The target was a DUF4352 domain-containing protein from Cyanobacteriota.

Target sequence: MEVKVNELVYKILAADLEPLNPETQSLKLTIRCTNTNPRYDAVLAGSSLRLLIEDVPRAPTNNFYEVVSNQSALEGEFVFEVPTTVSTVVLQISDDTSEAIGQIPIQLSSANP

Starting nanobody sequence, numbered sequentially along the chain: EVQLQASGGGLVQAGGSLRLSCAASGRTSSILLTAWFRQAPGKEREFVTAIIWINGRTSYTDSVKGRFTISRDNAKNTVYLEMNSLKPEDTAVYYCATPTFLRNGQLSDLSLYKYWGQGTQVTVSS

All structures and binding outcomes here are computational predictions, and none came from an assay.

The first step made the edit I54V in the binder's CDR2. Binding was expected to be far weaker than that of the incumbent, the best design so far, which at this point was the starting nanobody. I54 had only grazed target Y65, yet with valine no reliable complex was modelled. So light a contact did not explain the cost of one methylene group.

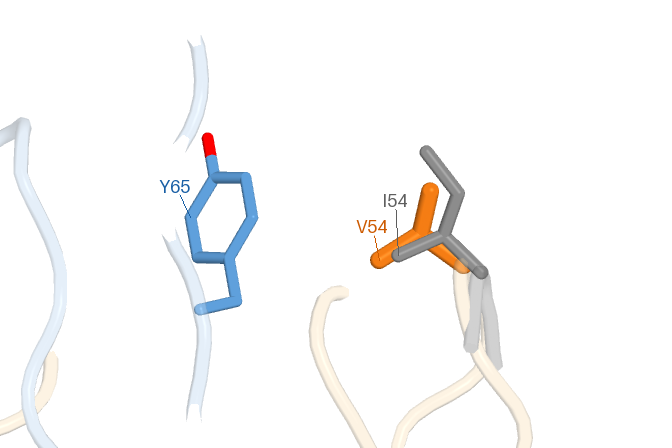
I54V near target Y65, overlaid on the earlier pose, with the old side chain gray, the new one orange and target residues blue. Dashes in these pictures mark polar contacts in a single prediction; the text counts only contacts that most of the models share.

The next step, I52K in CDR2, was predicted to weaken affinity sharply. Isoleucine had rested lightly against target V43, Y65, E66 and V67, whereas the lysine variant had no dependable placement. Despite the nearby glutamate, this largely nonpolar patch may have been a poor place for a long, charged side chain.

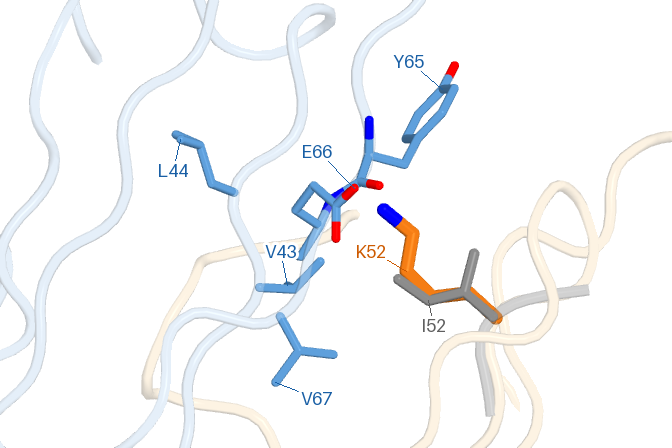
I52K overlaid on the earlier pose, with target V43, Y65, E66 and V67.

With I52Y, the binder was modelled as binding much more loosely. Tyrosine carried no charge, but again no credible complex emerged. Its broad ring may have needed more room than isoleucine had occupied beside target V43 and Y65.

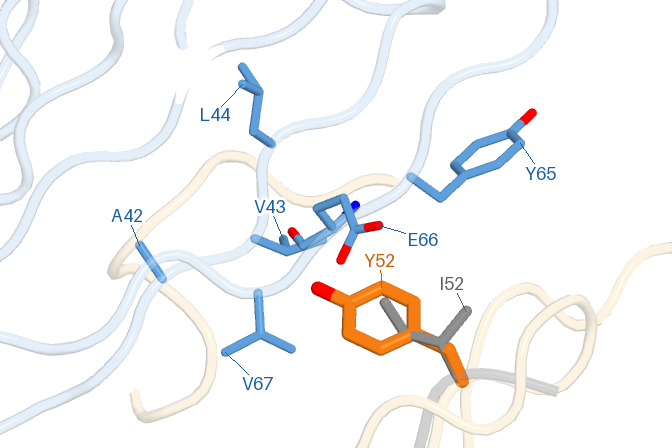
I52Y overlaid on the earlier pose, among target A42 to L44 and Y65 to V67.

Per the model, I52F probably impaired recognition severely. Phenylalanine lacked tyrosine's hydroxyl and still gave no trustworthy pose, so polarity alone could not account for the losses here. Together, the three substitutions suggested a need for a compact aliphatic side chain, and I52 stayed.

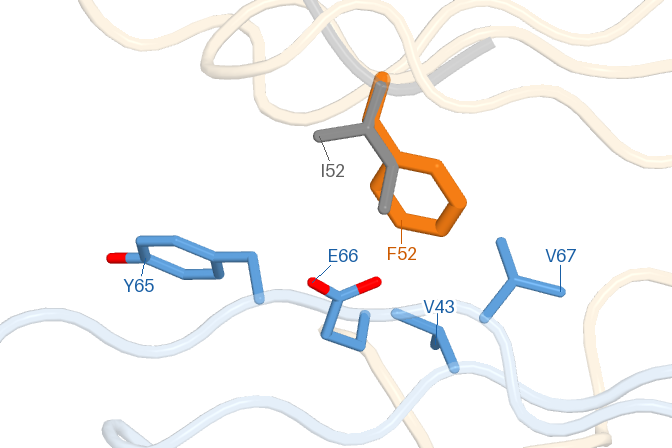
I52F overlaid on the earlier pose, with target V43, Y65, E66 and V67.

In CDR3, L107R produced far weaker predicted binding. Leucine had lain against target D41 and A42, with a hydrogen bond from its backbone to that of D41. The arginine variant could not be placed with confidence, perhaps because a bulky charged group did not suit this close approach of the two chains.

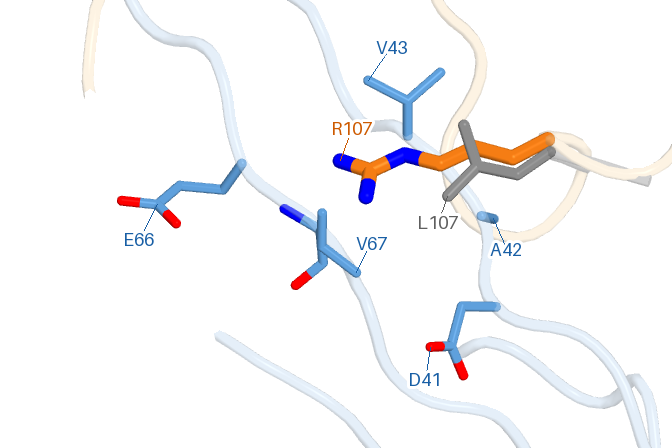
L107R overlaid on the earlier pose, near target D41, A42, V43, E66 and V67.

The following step combined L32I in CDR1 with S111D in CDR3. This variant was predicted to associate with the target more readily than the incumbent. Isoleucine leaned on target Y65 as leucine had, and aspartate, like serine, only brushed target T97. The contacts did not explain the gain, and neither edit could be credited alone. Both were carried forward in the new incumbent.

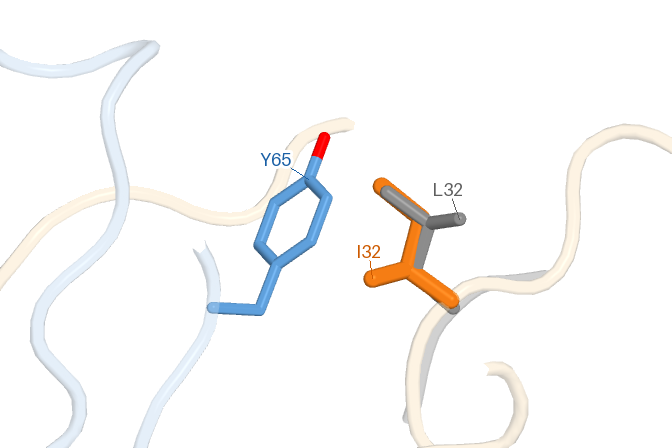
L32I beside target Y65.

For L107I, binding was expected to be weaker than the incumbent's. The backbone hydrogen bond and packing with target D41 survived, while contact with target A42 and V67 gave way to contact with V43. Isoleucine branches closer to the backbone than leucine, which may have made it a poorer fit. Leucine was retained.

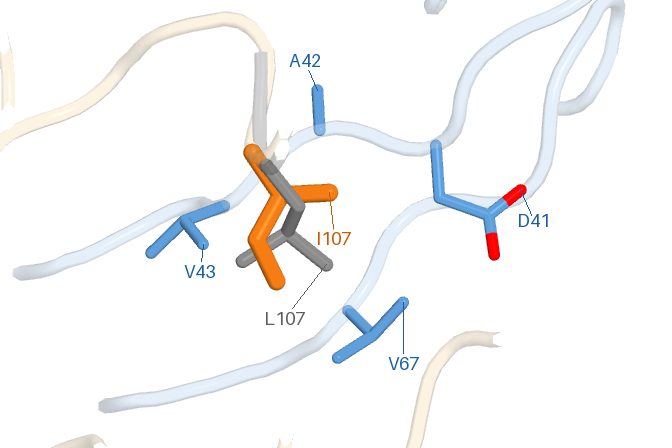
L107I with target D41, A42, V43 and V67.

The CDR2 edit N55M lowered predicted affinity. Asparagine had hydrogen-bonded to the backbone of target Y65, a role methionine could not readily fill. The binder adopted a different pose, with M55 against target L52, T88 and V90. The lost bond had plausibly helped to position the loop, and the edit was dropped.

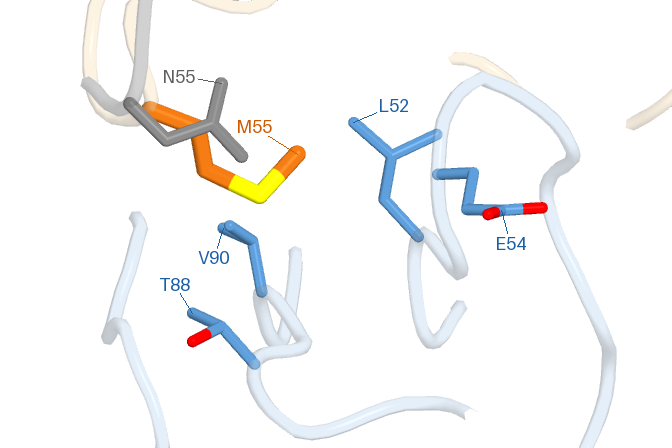
N55M with target L52, E54, T88 and V90, the old binder overlaid on the new pose.

Once L112R was introduced in CDR3, the binder was predicted to bind more tightly. Leucine had scarcely reached target D96, but arginine lay against it and formed a salt bridge. A long, positive side chain apparently suited this acidic loop, and the variant became the incumbent.

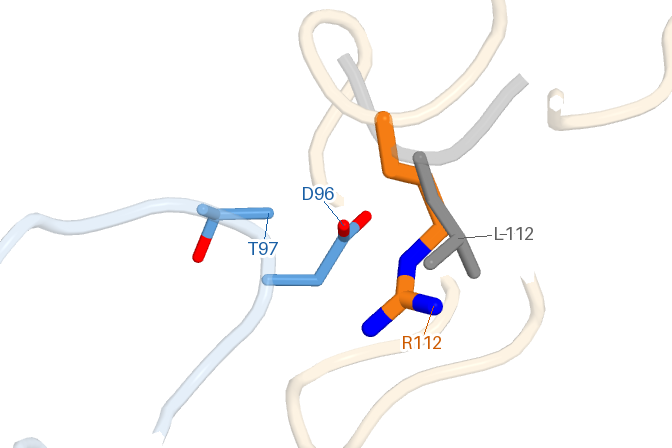
L112R beside target D96 and T97.

In the model, S59R in CDR2 probably caused a large loss of recognition. Serine had sat against target D41 and hydrogen-bonded to it, while arginine left the pose unresolved. An acidic neighbour was evidently not enough to justify arginine: where a small hydroxyl already reached its partner, there may have been no room for more.

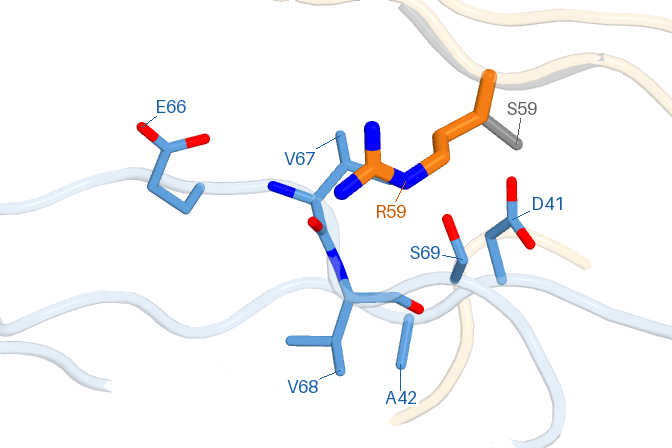
S59R overlaid on the earlier pose, near target D41, A42 and E66 to S69.

G105N, in CDR3, gave much weaker computed binding. Glycine had made a backbone-to-backbone hydrogen bond with V43, on a target strand, and the asparagine variant yielded no reliable complex. That pairing may have depended on glycine's lack of a side chain or on its unusual backbone freedom.

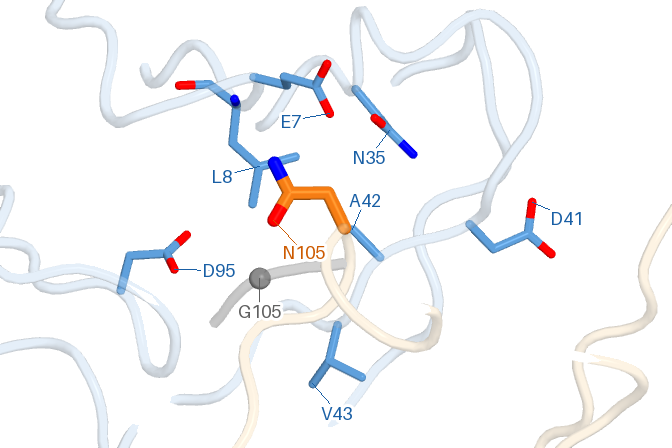
G105N overlaid on the earlier pose, near target L8, N35, D41 to V43 and D95.

The L107A variant was predicted to associate far less readily than the incumbent. Here leucine had kept its backbone bond to target D41 and rested on target V43, but with alanine no convincing pose remained. A methyl group was probably too small to supply the packing that supported the backbone bond.

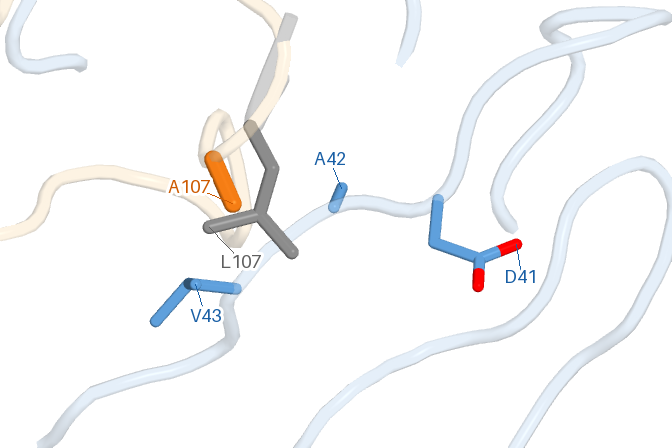
L107A overlaid on the earlier pose, with target D41, A42 and V43.

For L107M, expected binding was about on par with the incumbent's. Methionine preserved both the backbone bond to target D41 and the packing on target V43, although binder I52 lost its contact with target Y65. Position 107 thus seemed to need an uncharged side chain of roughly leucine's size, unbranched near the backbone. With no clear gain, leucine stayed.

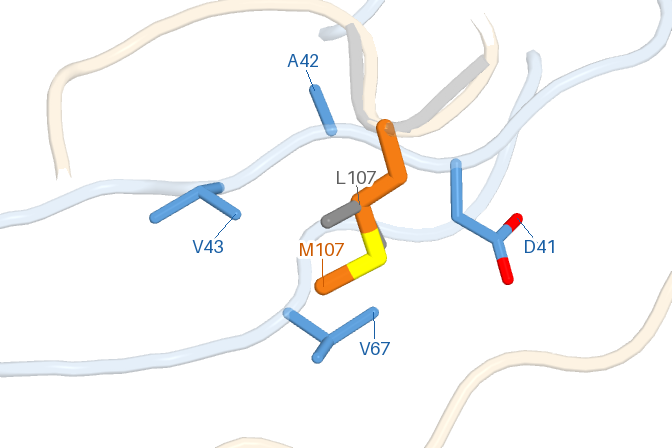
L107M with target D41, A42, V43 and V67.

N104P, in CDR3, was predicted to reduce affinity greatly. Asparagine had hydrogen-bonded to target Y10, S48 and the backbone of A45 while lying against L44 and S48, and its own backbone had bonded to target S48 and D96. Proline touched target S48, I93, S94 and I101 but made none of those bonds. It has neither a polar side chain nor a backbone NH, and its packing apparently could not compensate.

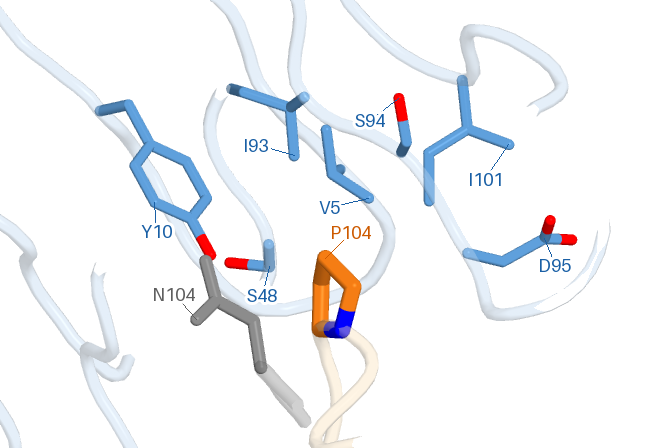
N104P among target Y10, S48, I93, S94, D95 and I101.

With D109S in CDR3, the binder was modelled as binding much as before. Aspartate had touched and hydrogen-bonded to target T97, whereas serine made no lasting contact. Elsewhere, binder Q106 gained a hydrogen bond to target E7. Either the changes offset each other or the T97 bond mattered little, and the incumbent kept D109.

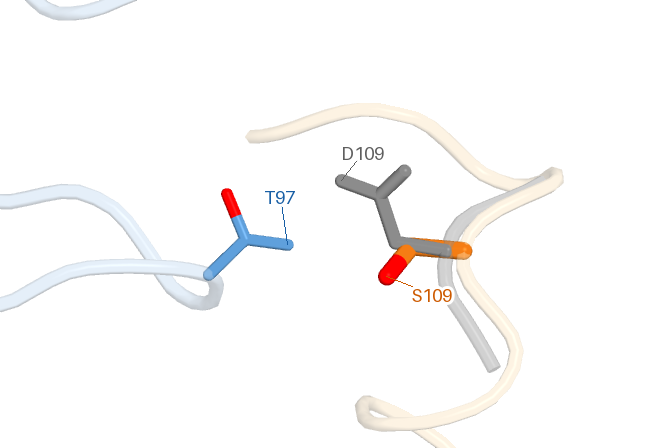
D109S beside target T97.

According to the model, Q106M in CDR3 probably enhanced recognition. Glutamine had hydrogen-bonded to target N35 and rested on N37. Methionine gave up the bond but nestled against target L8, N37, Y40 and A42, and binder I32 regained a contact with target Y65 that had lapsed. Broader nonpolar packing appeared to be worth more here than the hydrogen bond, and this variant became the incumbent.

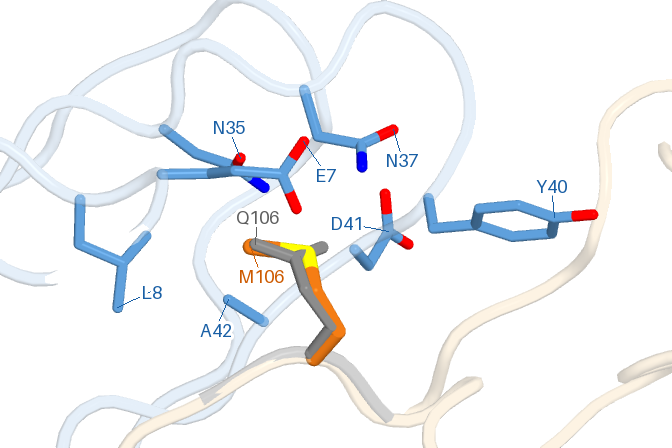
Q106M among target L8, N35, N37, Y40 and A42.

N104Y produced far weaker predicted binding. Asparagine had still been bonded to target Y10, A45, S48 and D96, while the tyrosine variant had no dependable pose. Tyrosine can form hydrogen bonds, but its ring was probably too large for the site. Like proline, it seemed unable to replace a small amide in this network, and N104 was kept.

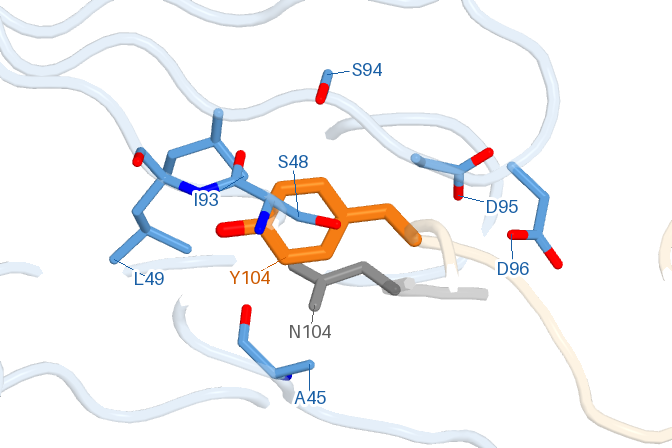
N104Y overlaid on the earlier pose, near target A45, S48, L49 and I93 to D96.

The best design overall carried L32I, S111D, Q106M and L112R. It was predicted to bind far better than the starting nanobody, and its interface was modelled with confidence.

Final sequence: EVQLQASGGGLVQAGGSLRLSCAASGRTSSIILTAWFRQAPGKEREFVTAIIWINGRTSYTDSVKGRFTISRDNAKNTVYLEMNSLKPEDTAVYYCATPTFLRNGMLSDLDRYKYWGQGTQVTVSS

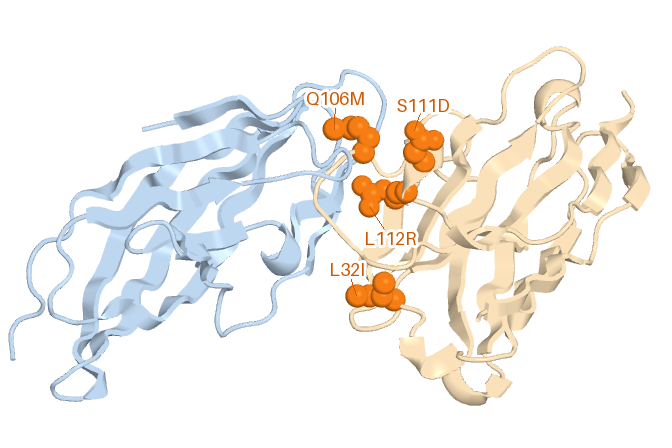
The whole final complex, with the target pale blue, the binder pale orange and side chains that differ from the start as orange spheres.

Against this target, the predictions favored a CDR3 held along target D41 to A45 by hydrogen bonds to the backbone. They favored asparagine at binder position 104 for its polar network, glycine at 105 opposite target V43, and leucine or methionine at 107. Beside this core, they preferred methionine at 106 for the patch around target L8, Y40 and A42, and arginine at 112 for target D96.

In CDR2, the predictions favored isoleucines at 52 and 54, asparagine at 55 for the backbone of target Y65, and a small serine at 59 for target D41. Binder I32 also met target Y65, although its benefit was never separated from that of D111. Binder L102 against target V43 and Y65, and salt bridges from binder R57 to target E66 and from binder E46 to target R39, were present but untested. The bond from binder D109 to target T97 appeared dispensable.

The predictions disfavored extra bulk or charge at binder positions 52, 59 and 107, shortening at 54 or 107, isoleucine at 107, an added side chain at 105, and loss of the asparagines at 55 and 104. A positive charge was favored where it could reach an acidic partner without displacing an established contact.